Researcher: The target is an SCP2 domain-containing protein from Pseudonocardiaceae, possibly just one domain of it: MAGFATVDEVNTYIGGIFERALQDENIGPKLAATGMVLRMNFTDPDSAVTVDLVAKKVLTGAEALVDADAELSMSSDTANRYWQGKVSLPLALAKGKLKIGGSAAQLLKLAPITKDLYPVYVDMLTADNRTDLIVS

The starting design is a 73-residue minibinder: SKLLKYIIIGIAIIAIVAEIIAIIIREYRHGVPLDDDDEPPESPEELRIMISRLARFGRRFLREVAEEARRNQ

The predicted pose of the binder on its target:
Amino acid sequence: MAGFATVDEVNTYIGGIFERALQDENIGPKLAATGMVLRMNFTDPDSAVTVDLVAKKVLTGAEALVDADAELSMSSDTANRYWQGKVSLPLALAKGKLKIGGSAAQLLKLAPITKDLYPVYVDMLTADNRTDLIVS
Amino acid sequence: SKLLKYIIIGIAIIAIVAEIIAIIIREYRHGVPLDDDDEPPESPEELRIMISRLARFGRRFLREVAEEARRNQ
């Protein structure tokens, strides 16, 4: 398994988990309270997803290429593994699998909130019969 | 107090950094990664680079926390 094969898959699952989270009556307000615009840049394939957590909007494609409060860079494989709870962020940073730009303190606010989404993400993959993307 | 909260966050950051450094050193000594798709550091230079990245991020993070604490005093 080497992450997503297409940009459409990145948008579906990485964009999709943020769409789900923003609609969640419990998690959505917690995300909005962080008050940030987060840009995520991916490789393999090259793509970007930007989330405006206050406006509750997920931007993909060319619309994702905007200034943000915080910026993350990683492969699509690392992103897929993260959302399944399989990535230690500090270890990934040390090994160069994750790069962080902008406000590190704001990103710290997101980590406990995103942990609650790991089962939701795995359910999204399972519902689409994408067990090929599930990490053991 | 709010000051105590920021001190606790700072201590936690340092503890996390120390823990990850210990993990990287253990991977180096044993040649075995914690993650199947990762490589352990294979040389002293790779180890130093990994520790340096982590230390730089930790220092940046502590600086941002300190600025937040000043704004909320």

Where does it sit?

Modeller: The structures and binding effects described here are all inferred by computation, not observed. The site combines a nonpolar patch, including target Pro90, Leu91, Ala94, Ala104 and Leu108, with positively charged Arg81, Lys86, Lys95 and Lys97. The binder meets it with two helices and the acidic loop between them.

Researcher: Take the best design so far as the parent each time. If Asp38Gly and Phe61Leu were adopted, would they be worth keeping?

Modeller: Yes, predicted binding improves, and this variant becomes the parent. Gly38 gives up the loop aspartate's salt bridges to target Lys95 and Lys97, while binder Asp35 picks up Lys95. In the second helix, Leu61 covers target Ala104, Ala105 and Leu108 as phenylalanine did. Neither substitution can be credited alone.

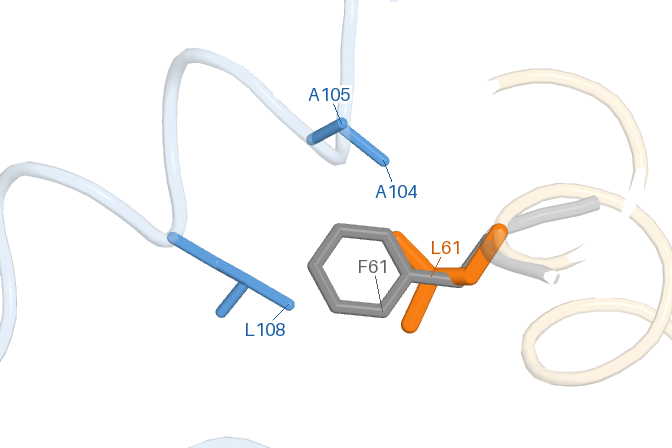
Phe61Leu beside target Ala104, Ala105 and Leu108, with the old side chain gray, the new one orange and target residues blue. Here and below, any dashes link polar atoms that lie close in one sampled model; the text follows the consensus of the predictions, so the two can differ.

Researcher: Does the variant with Ile20Leu and Leu54Tyr bind more tightly than the parent?

Modeller: No, it is predicted to bind far less tightly. In the first helix, Leu20 keeps target Pro90 but loses Leu91, as does binder Ile24. In the second, Tyr54 retains Pro90 and Ala94 and adds a hydrogen bond to the Pro90 backbone. Its larger ring may disturb nearby packing, though either substitution could be responsible.

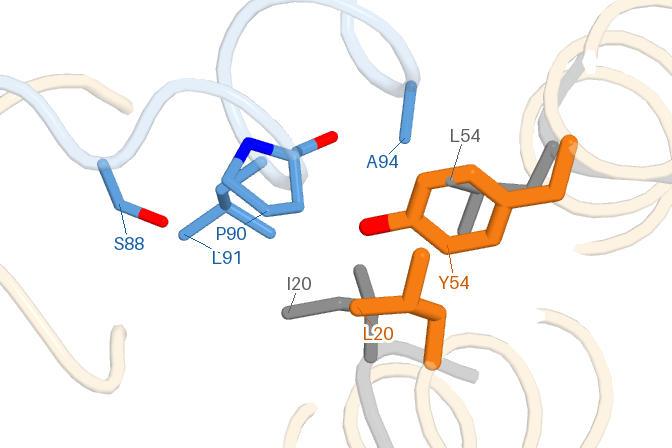
Leu54Tyr and Ile20Leu with target Pro90, Leu91 and Ala94.

Researcher: Would Ile24Gln count as an affinity-maturing substitution?

Modeller: No, it sharply erodes predicted affinity. Ile24 rests against target Leu91, whereas with glutamine the binder cannot be placed reliably. A polar amide probably makes a poor partner for that leucine.

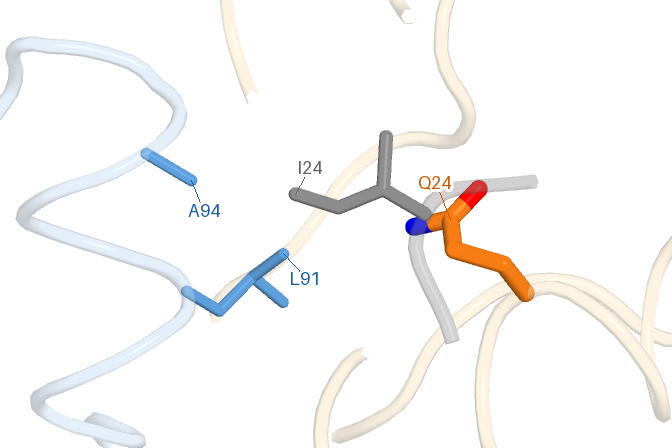
Ile24Gln with target Leu91 and Ala94.

Researcher: How does binding shift, if at all, with Glu27Asp and Leu61Phe?

Modeller: Predicted binding shifts steeply downward. The parent's Glu27 forms a salt bridge with target Lys95, and its Leu61 lies against Ala104, Ala105 and Leu108. The variant has no trustworthy bound arrangement, so I cannot tell whether the shorter acid, the restored ring or both are at fault.

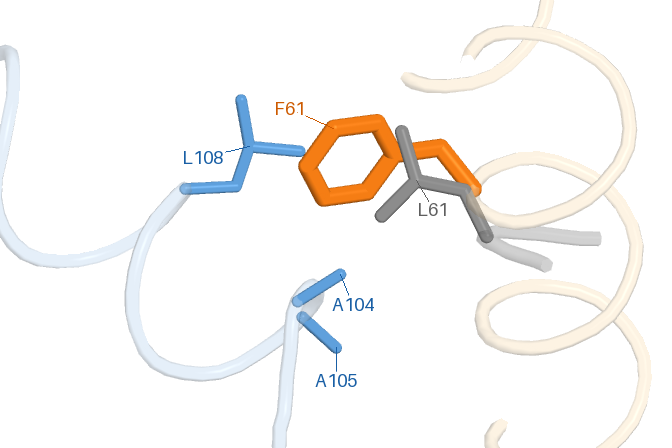
Leu61Phe with target Ala104, Ala105 and Leu108.

Researcher: Is Glu39Asp neutral as far as binding goes?

Modeller: Yes, it is predicted to be about neutral, so the parent stays. Either acid in this loop position only grazes target Lys95, so shortening it presumably costs little.

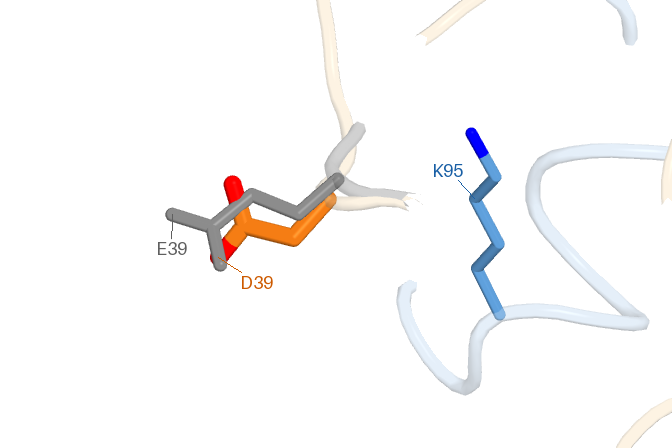
Glu39Asp with target Lys95.

Researcher: Would Met50Tyr with Arg60Lys be worth keeping?

Modeller: Not especially; computed binding barely changes. Both lie in the second helix. Tyr50 leans on target Ala94 and Lys95 just as methionine does. Lys60 keeps arginine's hydrogen bond to the target's Gly102 backbone, loses that to Ile100, and touches Ala104 instead of Gly101. Both positions seem to allow some variation.

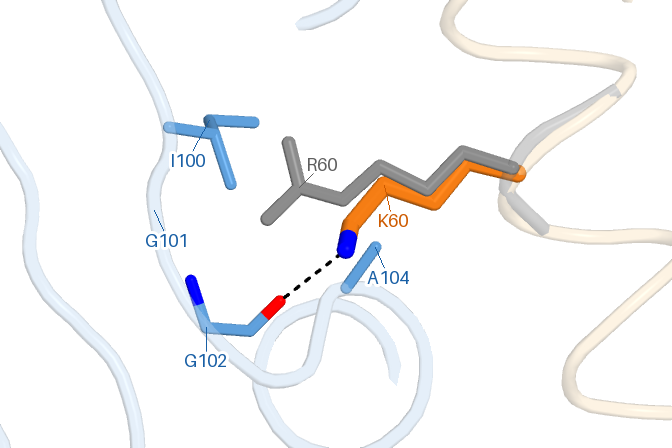
Arg60Lys with target Ile100, Gly101, Gly102 and Ala104.

Researcher: Does the Asp37Glu variant bind more tightly than the parent?

Modeller: No, about as tightly, by prediction. Asp37 hydrogen-bonds to target Thr78 and touches Arg81, Val87 and Lys97, but sits near the like-charged Asp77. Glu37 keeps only Val87, while the binder's Gly38 backbone gains a hydrogen bond to Lys95. That bond and reduced repulsion may offset the losses.

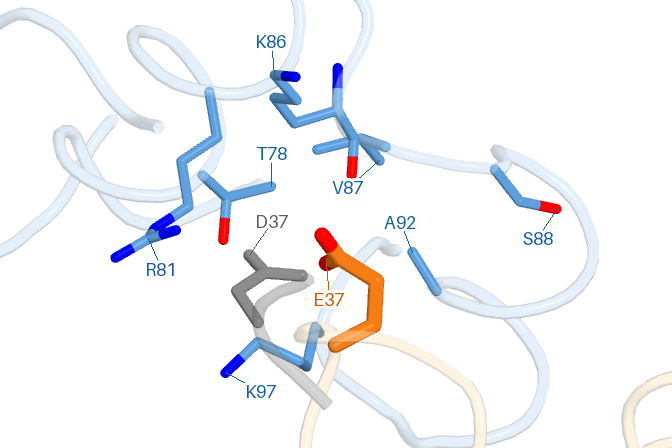
Asp37Glu with target Thr78, Arg81, Val87 and Lys97.

Researcher: Would Pro33Arg with Arg60Lys mature affinity?

Modeller: No, modelled affinity stays roughly flat. Pro33 only brushes target Lys95, and arginine at this loop position finds no lasting partner. Lys60 again holds the target's Gly102 backbone and releases Ile100, suggesting that the latter bond is dispensable.

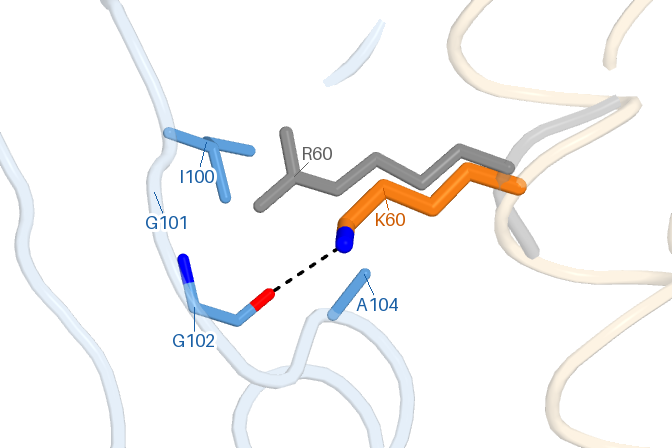
Arg60Lys near target Ile100, Gly102 and Ala104.

Researcher: Which way, if any, does binding move with Ile24Leu?

Modeller: It moves upward in the prediction, making this the parent. Leu24 keeps target Leu91 and also reaches Lys95, while binder Ile16 settles against Pro90. Considering glutamine's result, this position appears to want a nonpolar side chain, with leucine's branching fitting better than isoleucine's.

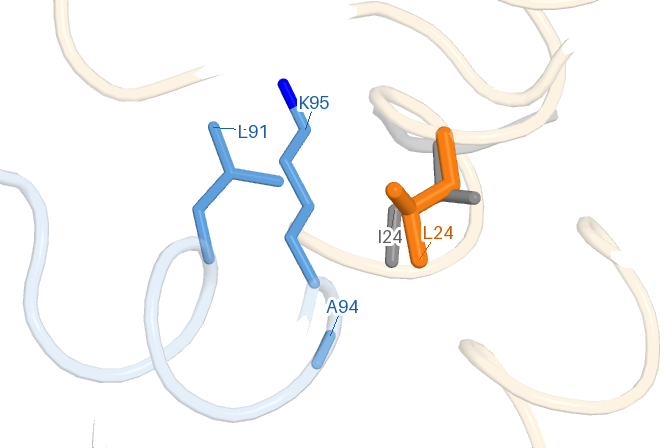
Ile24Leu with target Leu91, Ala94 and Lys95.

Researcher: Is Ile20Ser a neutral substitution?

Modeller: No, it is predicted to be beneficial, and it is carried forward. Isoleucine presses on target Pro90 and Leu91, which serine scarcely reaches. Elsewhere, binder Ile13 gains target Leu108 and binder Asp36 gains Arg81, although the contacts just added by Ile16 and Leu24 disappear. A smaller residue may let the binder seat itself better overall.

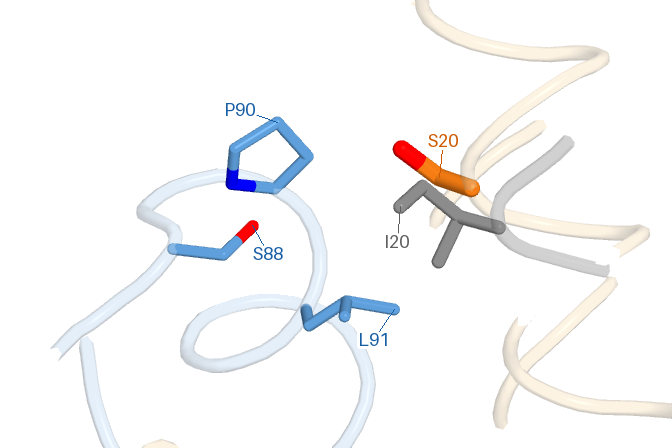
Ile20Ser with target Ser88, Pro90 and Leu91.

Researcher: If Ile13Trp and Asp36Gln were adopted, would they be worth retaining?

Modeller: No, predicted binding declines. In the first helix, Trp13 meets target Leu108 as isoleucine does. Gln36 keeps the backbone hydrogen bond with target Lys86 and adds one to the Ser136 backbone, but the salt bridge to Arg81 becomes a hydrogen bond. Losing that charge pairing is a plausible cost, though tryptophan's bulk could also matter.

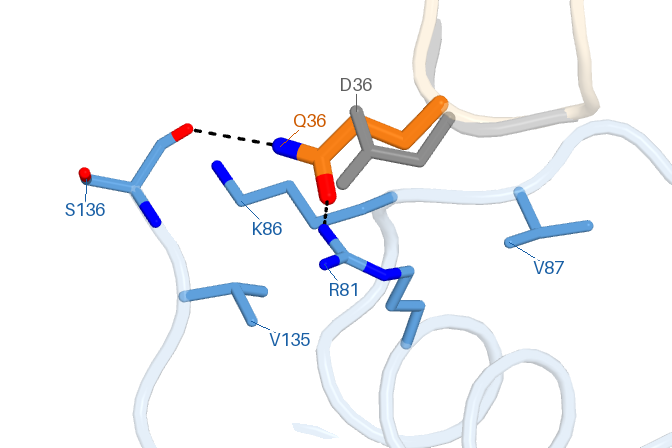
Asp36Gln with target Arg81, Lys86 and Ser136.

Researcher: Does the variant with Asp35Gly and Ala55Ile hold the target more tightly than the parent?

Modeller: Yes, more tightly as modelled, and it becomes the parent. Gly35 largely gives up aspartate's contact with target Lys86, while binder Asp37 gains a hydrogen bond to the Ser88 backbone. Position 55, in the second helix, has no persistent target contact before or after. Glycine might free the loop, or isoleucine might steady the binder's fold; their effects are not separated.

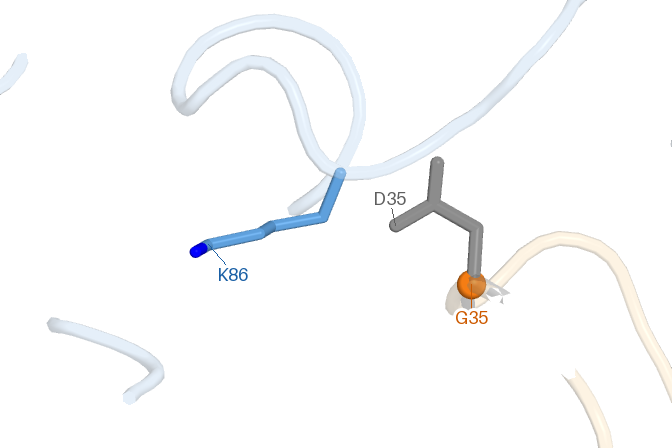
Asp35Gly with target Lys86.

Researcher: Would Ser20Ala be considered affinity-maturing?

Modeller: No, predicted affinity is essentially level, so serine stays. Alanine makes firmer contact with target Leu91 without clear benefit. This suggests that small size matters more here than serine's hydroxyl.

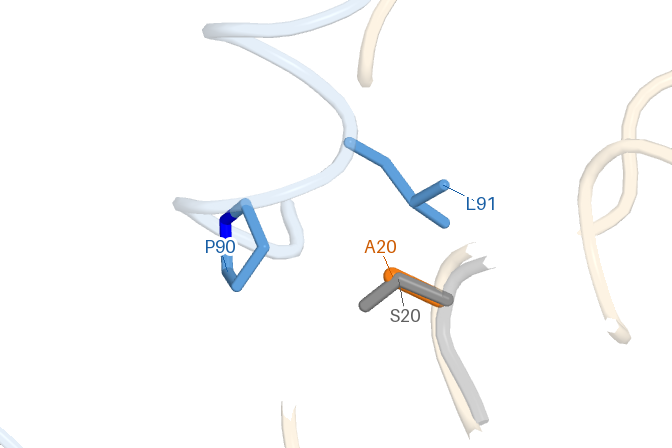
Ser20Ala with target Pro90 and Leu91.

Researcher: Does Leu4Met shift binding at all?

Modeller: It is not expected to shift appreciably. Neither side chain at this early position in the first helix stays in touch with the target, which probably explains the indifference.

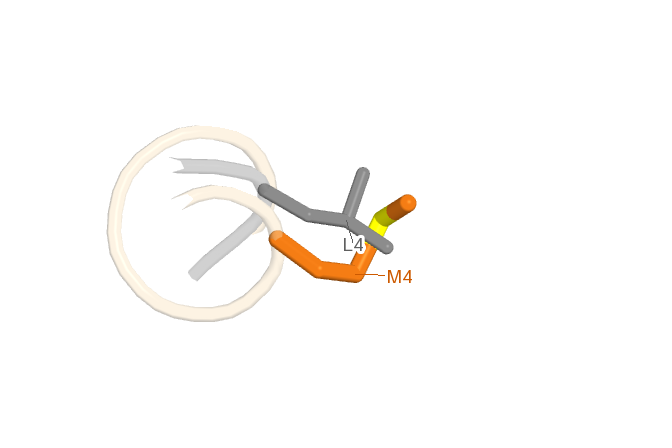
Leu4Met, with no target residue near enough to draw.

Researcher: Is Glu27Gln neutral for binding?

Modeller: Yes, computed binding is about the same, and the parent stands. The salt bridge to target Lys95 becomes a hydrogen bond. Meanwhile, binder Asp36 leaves Arg81 and Lys86 to pair with Lys95, and binder Asp37 takes over Arg81. The loop's acids may be compensating for the missing charge.

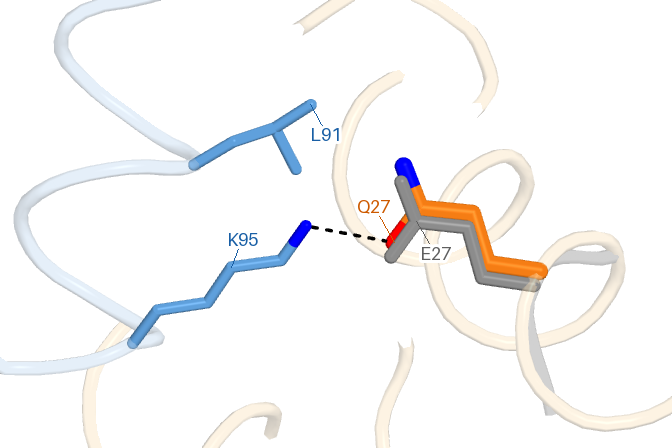
Glu27Gln with target Leu91 and Lys95.

Researcher: Would Asp36Lys with Met50Ile be worth adopting?

Modeller: No, predicted binding falls greatly. Lys36 still touches target Lys86 and hydrogen-bonds to the backbone at Gly85 and Val87, but the Arg81 salt bridge is gone, as is binder Gly38's bond to Lys95. Ile50 preserves methionine's contacts with target Ala94 and Lys95. Placing a positive charge beside this basic surface is the likelier problem, though it is not tested alone.

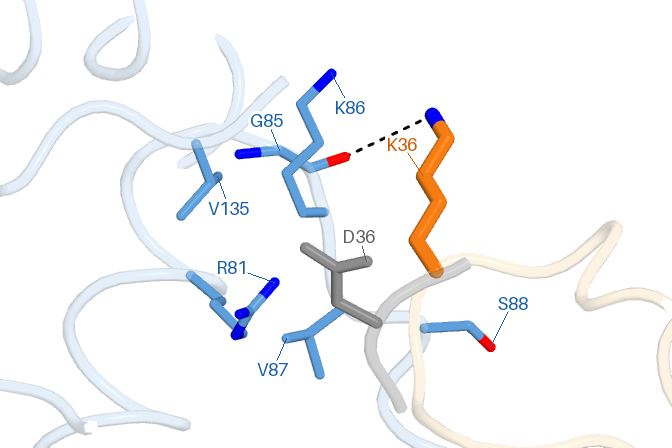
Asp36Lys with target Arg81, Gly85, Lys86 and Val87.

Researcher: Which design comes out best overall?

Modeller: The one carrying Ile20Ser, Ile24Leu, Asp35Gly, Asp38Gly, Ala55Ile and Phe61Leu: SKLLKYIIIGIAIIAIVAESIAILIREYRHGVPLGDDGEPPESPEELRIMISRLIRFGRRLLREVAEEARRNQ

It is predicted to bind far better than the starting design, with a confidently modelled interface.

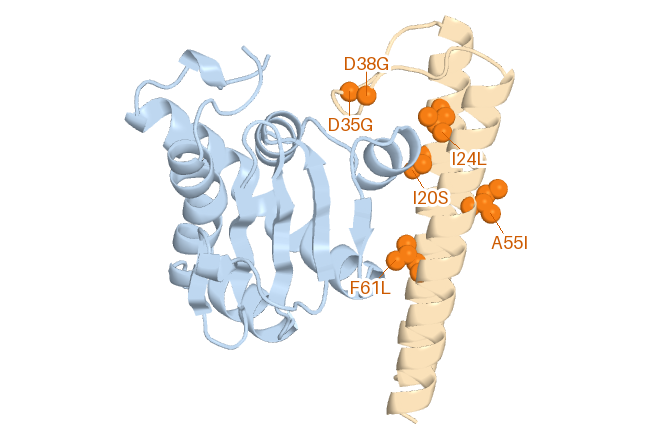
The final complex, with the target pale blue, the binder pale orange and side chains that differ from the start as orange spheres.

Researcher: What does this target want from a binder?

Modeller: The predictions favor nonpolar side chains across its hydrophobic patch: binder Leu24 on target Leu91, Leu54 on Pro90 and Ala94, Phe57 on Leu93 and Ile100, and Ile13 and Leu61 around Leu108. At binder position 20 they prefer something small, either serine or alanine.

They also favor acids facing the target's basic residues, with binder Asp36 at Arg81, Asp37 and Glu27 at Lys95, and Glu68 at Lys109, although glutamine serves at 27. Glycines at loop positions 35 and 38 each accompany a gain. Binder Arg53, Arg60 and Glu64 supply hydrogen bonds to the target's backbone. Positions 53, 57, 64 and 68 are never varied, so their roles rest on modelled contacts alone.

The predictions argue most directly against polar glutamine at binder position 24. From paired substitutions only, they also caution against removing or reversing the charge at 36, tyrosine at 54 with leucine at 20, and aspartate at 27 with phenylalanine at 61.